Researcher: The surface in question is a mixed patch of the target, part helix, part loop and part edge strand, with aromatic rings, a run of prolines and a few charged residues. The target is an antibiotic biosynthesis monooxygenase from Hyphomonadaceae.
Target sequence: MLHVYAKITPKPEHYEHAKSAVEAIVPATVKETGCARFEFFTDPNSTTLHLVETWTDQTALDAHYAQPYTKKVFAAYQDWLAKPPEVQTMTRLA
The binder is a nanobody, numbered here sequentially along its chain.
Starting nanobody: QVQLQESGGGLVQPGGSLRLSCAASGSISSNNAMGWYRQAPGKQRELVAAILIGDFTWYADSVKGRFTISRDNAKNTVYLQMNSLKPEDTAVYYCTAWRFLNREEYWGQGTQVTVSS

Here is the predicted structure of the unmutated complex.
């Protein structure tokens, strides 16, 4: 299992755009082969967005990044984020 | 241990182009973000361009449309193509690799880019 955390820091004027773009892909993403978890969160102050994901292997994650809808989100994020998305794999401890 | 070595800096006229290369030695995974920071004299370092997991790219507003970052995973190398260079692009450019959660961060020694008429 491959676990992924993503932190997304939108420009304030683009928070709702950044949030809506990922919300729109969740239904398709959770149906992808090898997607075990794809959960989308905001912080209490609605300033940053967060993803907690689980994929069966690297091939499943690579297939997700290859989806046209995922690519569209990343393309739009070039204009909407204050800094690069912070994406990292994690190891489960418990 | 990871080592990053930049090359391709130099002197160029305004409107010119340069291509920076960063060769990584050691264990760099495709899950690391890689990118370029720059620091002009008397200024803070700023992130210029990054290439992320999944080969997604990000650029600072000041360089969008002029700079392109790319990665050759087979060569363990990251490139920065800099077009339409301006005097304000003059800086030392640092190749970096990082992982955000475990504070893993590697820096090259820097390469000087000078844009002067």
């Amino acid at each position: 299992m491959l676990h992924v955390y993503a932190k997304i820091t939108p420009k304030p004027e683009h928070y709702e755009h950044a949030k809506s773009a990922v919300e729109a892909i969740v239904p398709a993403t959770v149906k992808e082969t090898g997607c075990a978890r794809f959960e989308f969160f905001t912080d209490p102050n609605s300033t940053t967005l967060h993803l907690v994901e689980t994929w069966t292997d690297q091939t499943a994650l690579d297939a997700h990044y290859a989806q046209p809808y995922t690519k569209k989100v990343f393309a739009a994020y070039q204009d909407w984020l204050a800094k690069p998305p912070e994406v990292q794999t994690m190891t489960r401890l418990a | 241990q990871v080592q990053l070595q930049e090359s391709g800096g130099g002197l160029v006229q305004p409107g010119g182009s340069l291509r920076l290369s960063c060769a990584a030695s050691g264990s760099i995974s495709s899950n690391n973000a890689m990118g370029w920071y720059r620091q002009a004299p008397g200024k803070q370092r700023e992130l210029v361009a990054a290439i992320l997991i999944g080969d997604f790219t990000w650029y600072a507003d000041s360089v969008k449309g002029r700079f392109t970052i790319s990665r050759d995973n087979a060569k363990n190398t990251v490139y920065l193509q800099m077009n339409s260079l301006k005097p304000e692009d003059t800086a030392v450019y640092y190749c970096t690799a990082w992982r955000f959660l475990n504070r893993e961060e590697y820096w090259g020694q820097g390469t000087q880019v000078t844009v002067s008429s």
How does it sit on that patch?

Modeller: Its CDR2 does much of the covering. L52 and W58 lie on the target's proline loop around P84, I53 reaches V87, and F56 sits against Y65 and F74. Y59 meets Q78. In CDR3, F100 and L101 run along the strand, and the backbone of each hydrogen-bonds to Q88. Just past CDR2, D61 and K64 form salt bridges with the target's K11 and D79. All of this, poses and verdicts alike, comes from computation; none of it is an experimental result.

Researcher: Take L52Y + W58E first. In the template, L52 rests on P84 and P85, and W58 on K83 and P84. What does the pair do?

Modeller: Together the edits are predicted to be deleterious, so the template stays as it is. Y52 keeps only P84, E58 merely grazes it, and the whole pose shifts. F56 loses F74, and the Y59 backbone loses its hydrogen bond to Q78. A likely reason is that a charged side chain at 58 gives up tryptophan's broad nonpolar surface, though the pair doesn't separate the two edits.

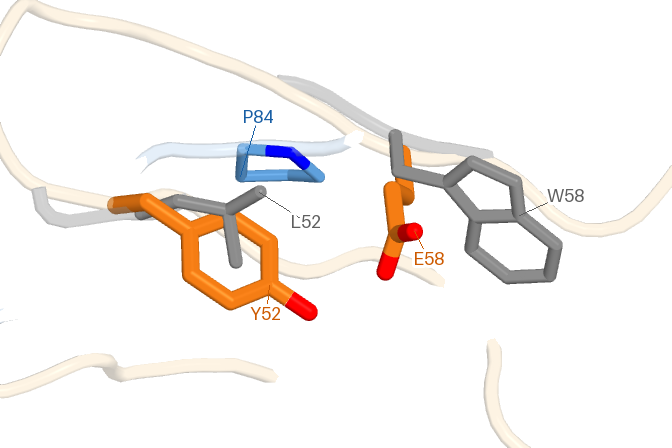
Close-up of L52Y + W58E near the target's P84, with the old side chains in gray, the new ones in orange and the target in blue; the old binder is laid onto the new pose. Each close-up shows one of several predicted models, with close polar atoms joined by dashes; the text follows the consensus of the predictions, so the two can differ.

Researcher: Next is G54A, also in CDR2. G54 only brushes the target's Y65.

Modeller: Predicted affinity increases, and A54 joins the template. The alanine now sits firmly against Y65. The added methyl group probably supplies a little nonpolar contact where glycine has no side chain to offer.

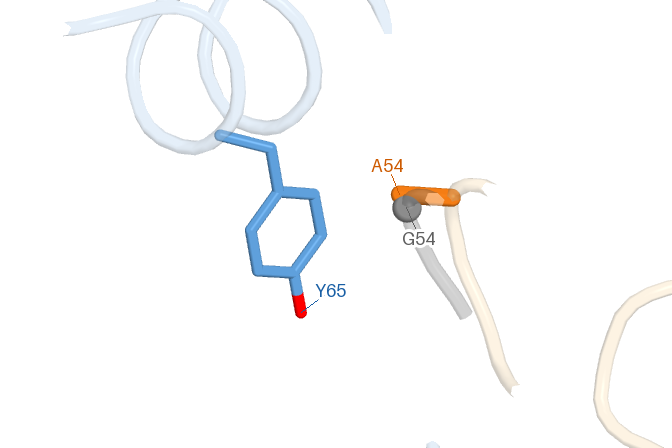
Close-up of G54A beside the target's Y65.

Researcher: What about F56N + Y59F + L101Y? F56 covers Y65 and F74, Y59 contacts Q78 through side chain and backbone, and L101 touches Y5, Q88 and M90.

Modeller: The predicted effect is strongly negative, and the template is unchanged. The model settles on no reliable placement, so there are no new contacts to read. Asparagine at 56 swaps an aromatic ring for a small polar group, which may contribute, but the three edits can't be told apart.

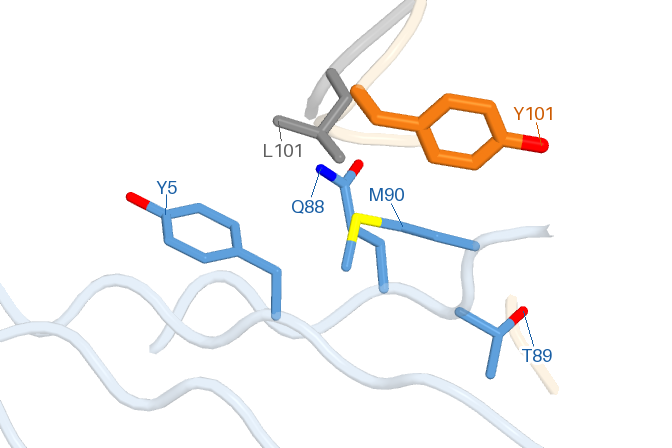
Close-up of L101Y near the target's Y5, Q88, T89 and M90.

Researcher: Consider F100Y alone. In the current template F100 leans on E86 and V87, and its backbone bonds to Q88.

Modeller: This variant is predicted to be deleterious, so F100 stays. Y100 keeps E86 and the backbone bond but loses V87, while R99 picks up Q88. The extra hydroxyl makes the ring more polar, which plausibly suits a valine less well.

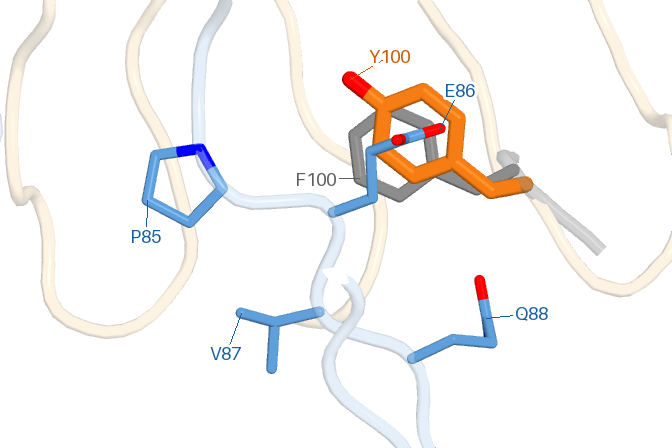
Close-up of F100Y near the target's P85, E86, V87 and Q88.

Researcher: And F100M + L101S, which changes both of those strand-facing CDR3 residues? L101 still holds Y5, Q88 and M90.

Modeller: Predicted affinity drops sharply, and neither edit is kept. No dependable pose emerges. The pair removes an aromatic ring and a sizeable nonpolar side chain at once, a likely cost, though not one that can be assigned to either edit.

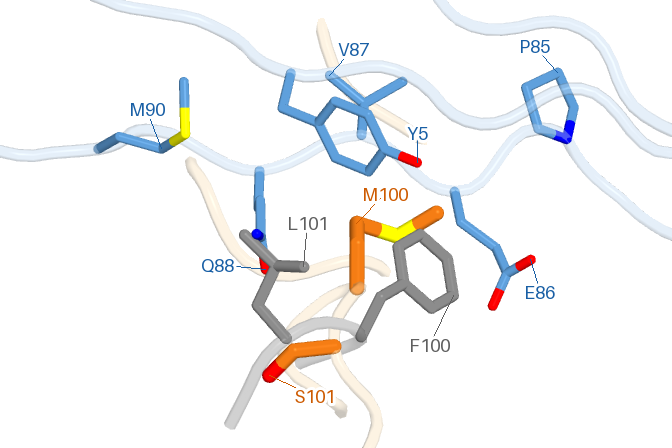
Close-up of F100M + L101S near the target's Y5, P85, E86, V87, Q88 and M90.

Researcher: Then try larger groups: F100W + L101Y + N102L. The first two residues have the contacts already described, and N102 just grazes Q88.

Modeller: That combination is predicted to be highly deleterious, and the template stands. W100 reaches Y5, K7 and E86, and Y101 touches Q88 and M90, but both backbone bonds to Q88 disappear. L102 finds no lasting contact. The added bulk may disturb the loop's hold on the strand; which edit matters most is open.

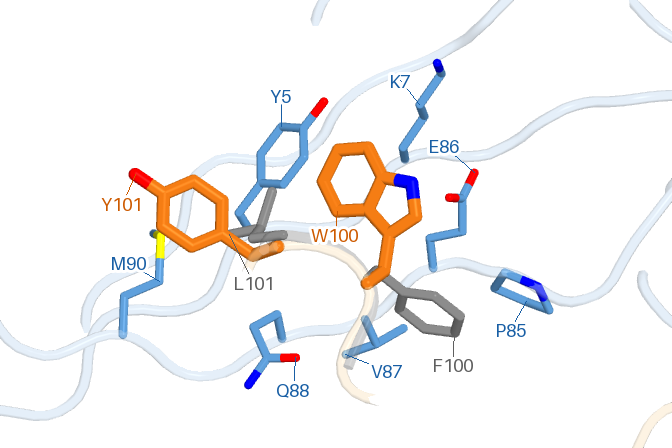
Close-up of F100W + L101Y near the target's Y5, K7, P85, E86, V87, Q88 and M90.

Researcher: How does I53V + Y59D + F100Q fare? I53 now touches Y65 and V87, Y59 contacts Q78, and F100 sits on E86 and V87.

Modeller: The predicted effect is negative, and all three edits are dropped. V53 keeps Y65 but not V87, D59 loses Q78 altogether, and Q100 gains a hydrogen bond to E86 while giving up V87 and its backbone bond. The W58 side chain also bonds to the backbone of L81. Trading the ring at 59 for a short acid probably hurts, but the variant doesn't isolate it.

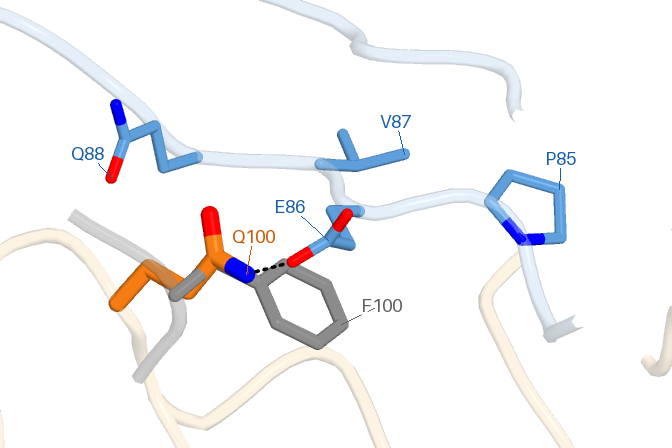
Close-up of F100Q near the target's P85, E86, V87 and Q88.

Researcher: W58L keeps position 58 nonpolar but drops the ring system. W58 rests on K83 and P84.

Modeller: It is predicted to be strongly deleterious, and W58 remains. The model gives no trustworthy placement for L58. Leucine is smaller and not aromatic, so it probably can't replace tryptophan's wide face against the lysine and proline.

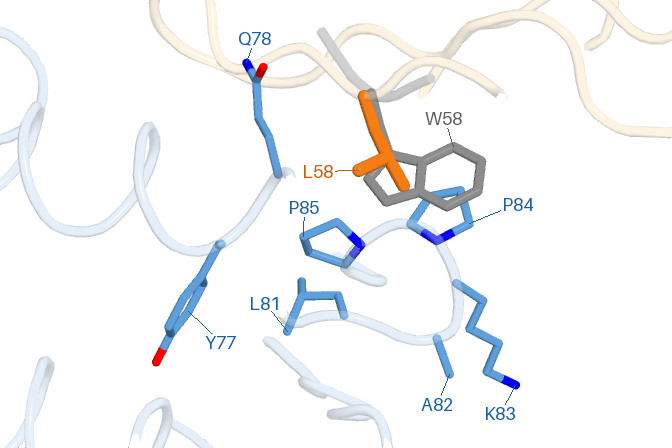
Close-up of W58L near the target's Y77, Q78, L81, A82, K83, P84 and P85.

Researcher: Back to position 54, where the template's alanine lies on Y65. What of A54D?

Modeller: Predicted affinity falls a long way, and A54 is retained. Again the pose can't be relied on. The likely problem is a negative charge placed where a small nonpolar group sits against a tyrosine.

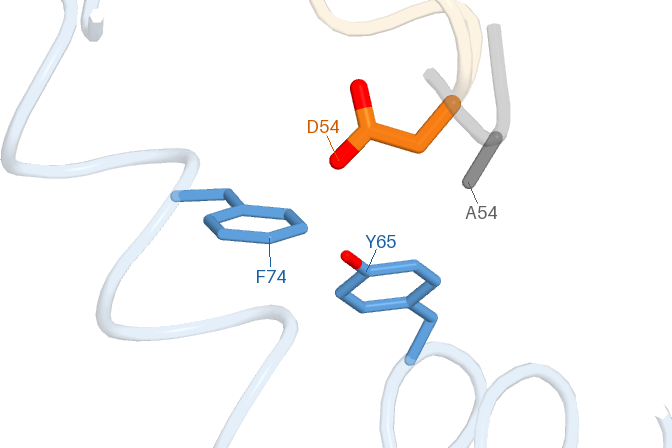
Close-up of A54D near the target's Y65 and F74.

Researcher: I53T is a single edit in CDR2, at the residue touching Y65 and V87.

Modeller: The variant is predicted to be deleterious, so I53 stays. T53 only skims Y65 and misses V87, and L52 loses P84. Threonine's hydroxyl makes this spot more polar, a plausible mismatch with its nonpolar surroundings.

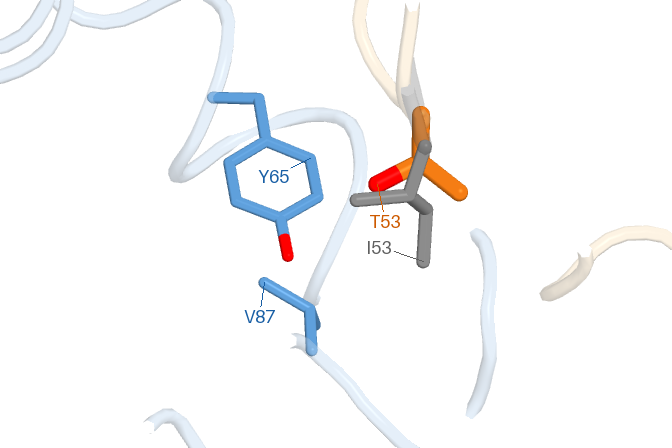
Close-up of I53T near the target's Y65 and V87.

Researcher: L101Q isolates position 101, where leucine contacts Y5, Q88 and M90.

Modeller: Its predicted effect is negative, and the template keeps L101. Q101 retains Q88, including the backbone bond, but loses Y5 and M90, and the F100 backbone bond goes too. A polar side chain probably makes less of the nonpolar contact that leucine provides.

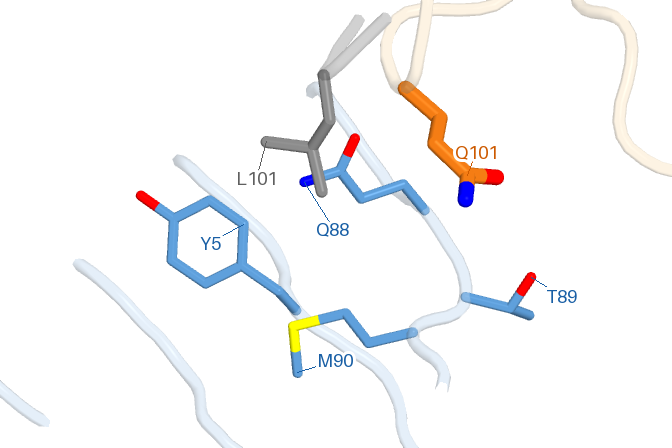
Close-up of L101Q near the target's Y5, Q88, T89 and M90.

Researcher: And Y59W + L101V? Y59 holds Q78, and L101 has the same three neighbours.

Modeller: A large loss of affinity is predicted, and neither edit is carried forward. W59 keeps every Q78 contact, while V101 keeps only Q88. Elsewhere, A50 loses P84, K64 loses its bond to the Q78 backbone, and F100 loses its backbone bond. Valine's shorter side chain may explain the missing contacts at 101, but not necessarily the size of the drop.

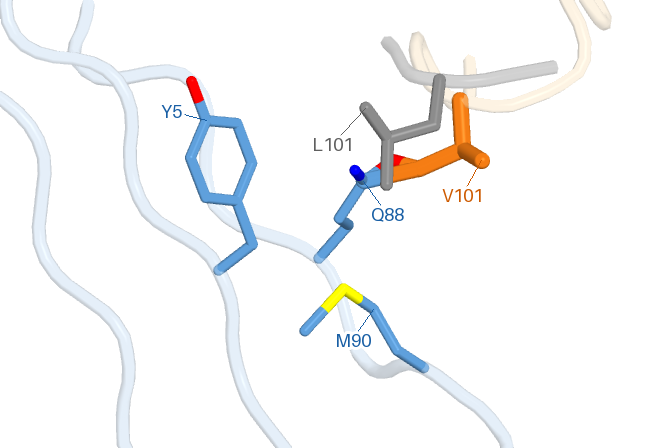
Close-up of L101V near the target's Y5, Q88 and M90.

Researcher: Consider I53V + R99N. I53 touches Y65 and V87; R99, in CDR3, hardly meets Q88.

Modeller: This one is predicted to be beneficial, and V53 and N99 enter the template. V53 keeps both neighbours, and N99 hydrogen-bonds to Q88. The N31 backbone also bonds to Q88 and F56 reaches K71, though F100 and L101 lose their backbone bonds. The new polar contact at 99 is a reasonable explanation, but the edits arrive together.

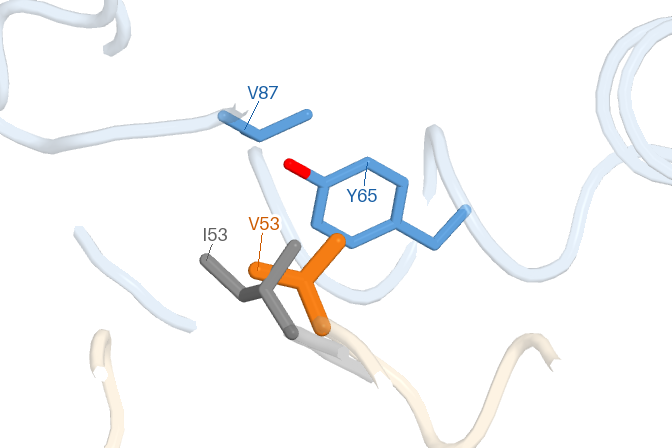
Close-up of I53V near the target's Y65 and V87.

Researcher: Does position 54 take something much larger? The variant is A54F, replacing the alanine on Y65.

Modeller: It is predicted to be markedly deleterious, and A54 stays. F54 does gain contacts, touching L61 and D62 as well as Y65. In exchange, F56 loses Y65 and K71, and N31 loses its backbone bond to Q88. The phenylalanine is probably too bulky for its neighbours to keep their places.

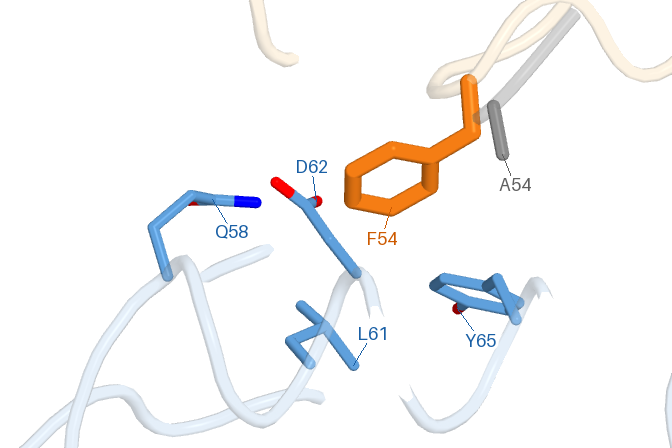
Close-up of A54F near the target's Q58, L61, D62 and Y65.

Researcher: Now L52E + F100R + L101Q. L52 lies on P84 and P85; F100 touches Y5, E86, V87 and Q88; L101 touches Y5 and Q88.

Modeller: Predicted affinity increases, so E52, R100 and Q101 all join the template. The pose shifts. E52 only grazes P84, P85 and V87, and Q101 grazes T89, while R100 rests on V87 and pairs with T89 backbone to backbone. N31 loses Q88 and T89, but F56 gains Y77, Q78 and P85. That fuller aromatic contact may account for the gain; no single edit can claim it.

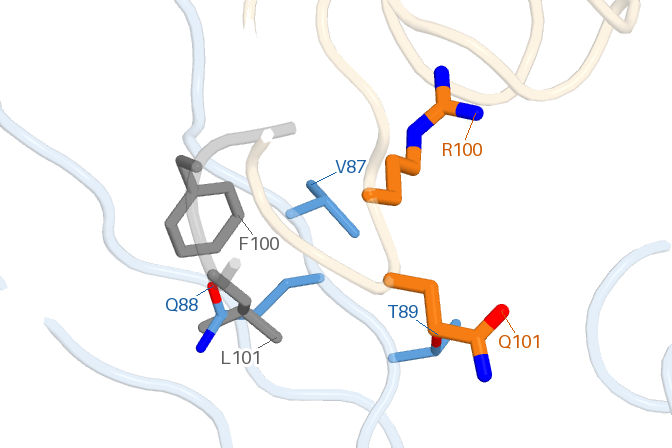
Close-up of F100R + L101Q near the target's V87, Q88 and T89, with the old binder laid onto the new pose.

Researcher: E52S tests the new glutamate, which only skims P84, P85 and V87.

Modeller: The prediction is strongly negative, and E52 is kept. No firm pose results. Serine removes both charge and length, and either could matter; the glutamate's light contacts don't explain so large a drop.

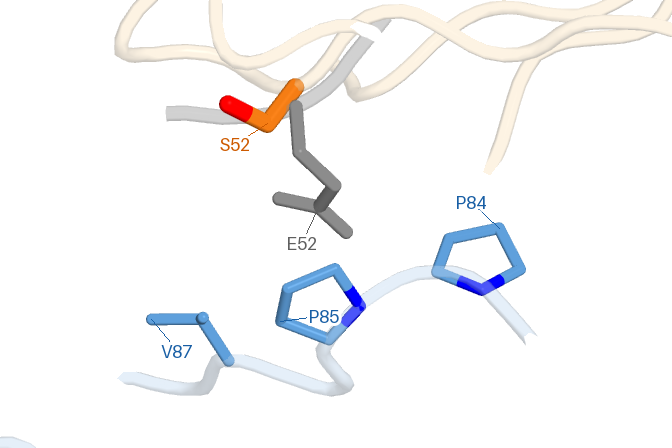
Close-up of E52S near the target's P84, P85 and V87.

Researcher: R100G strips the side chain from a residue that rests on V87 and pairs with the T89 backbone.

Modeller: The variant is predicted to be deleterious, so R100 remains. G100 keeps the backbone pairing but loses V87, even as E52 settles on P84. The arginine side chain therefore seems to contribute beyond the backbone bond.

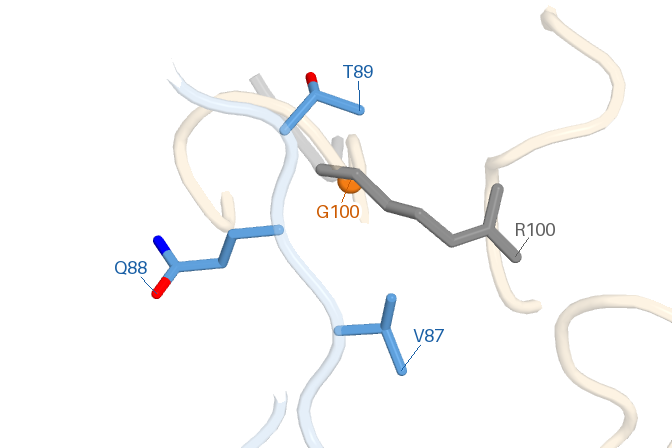
Close-up of R100G near the target's V87, Q88 and T89.

Researcher: A33S lies in CDR1, and A33 has no steady contact with the target.

Modeller: It is predicted to be neutral, and the template keeps A33. S33 makes no steady contact either, although E52 gains P84 and R103 gains a hydrogen bond to Q88. A small edit away from the target plausibly changes little.

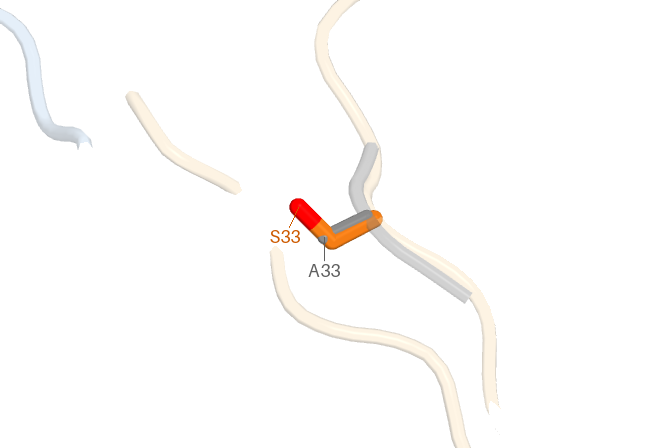
Close-up of A33S, with no target residue close enough to be drawn.

Researcher: And E52L, which puts a leucine back at 52 in the present template?

Modeller: Predicted affinity falls steeply, and E52 stays. L52 rests firmly on P84 and P85, yet F56 loses Y77, Q78 and P85. Leucine is of similar size but uncharged, so the charge may help maintain this pose, although no direct partner for it appears.

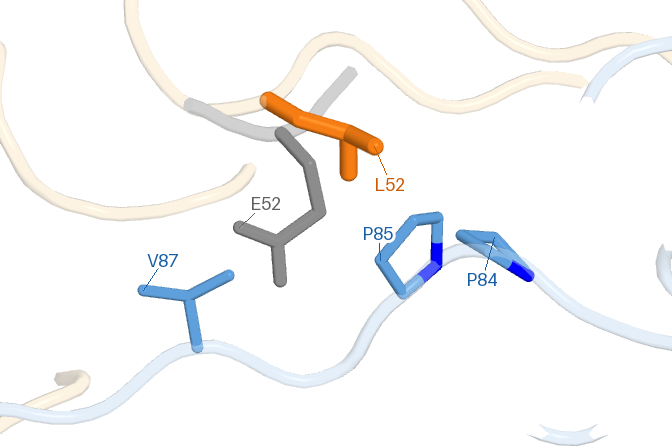
Close-up of E52L near the target's P84, P85 and V87.

Researcher: Which design stands at the end?

Modeller: The template carrying L52E + I53V + G54A + R99N + F100R + L101Q, predicted to be far better than the start.
Final nanobody: QVQLQESGGGLVQPGGSLRLSCAASGSISSNNAMGWYRQAPGKQRELVAAIEVADFTWYADSVKGRFTISRDNAKNTVYLQMNSLKPEDTAVYYCTAWNRQNREEYWGQGTQVTVSS

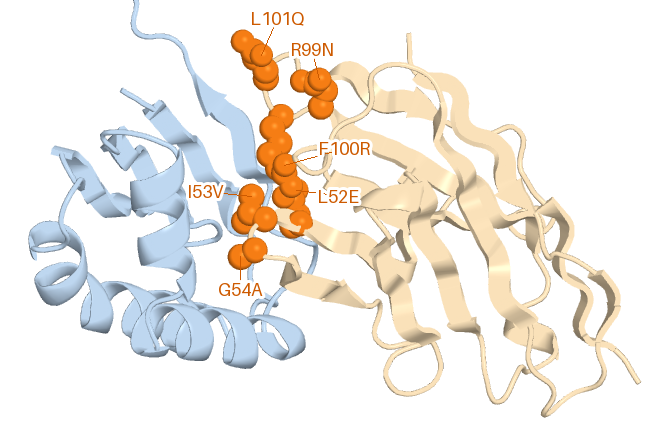
The whole final complex, with the target in pale blue, the binder in pale orange and the side chains that differ from the start as orange spheres.

Researcher: So what does this target want from a binder?

Modeller: The predictions favor a CDR2 that covers the target's aromatic and proline surface. At 58 they favor tryptophan against K83 and P84; leucine fares far worse, and glutamate is part of a losing pair. At 54 they favor a small nonpolar residue on Y65: alanine beats glycine, while a charge or a large ring is heavily penalised. Position 53 suits a branched nonpolar side chain, and threonine loses ground. F56 spans F74, Y77, Q78 and P85 in the final pose, so an aromatic looks valuable there, though its only replacement comes within a losing trio.

Researcher: And the less obvious positions?

Modeller: At 52, glutamate is favored over serine and leucine in the final pose, for reasons the contacts leave unclear. At 100, arginine is favored over glycine there, with its backbone pairing to T89. Position 101 depends on context: leucine beats glutamine in the earlier pose, yet glutamine belongs to a later winning trio. Y59 changes only within losing combinations, so keeping it is the cautious choice. D61 and K64, which pair with K11 and D79, are never varied; opposite charges make sense there, but remain untested even in the model. Above all, the predictions warn against judging an edit by its own contacts alone: F54 and L52 both gain contact while F56 loses its place.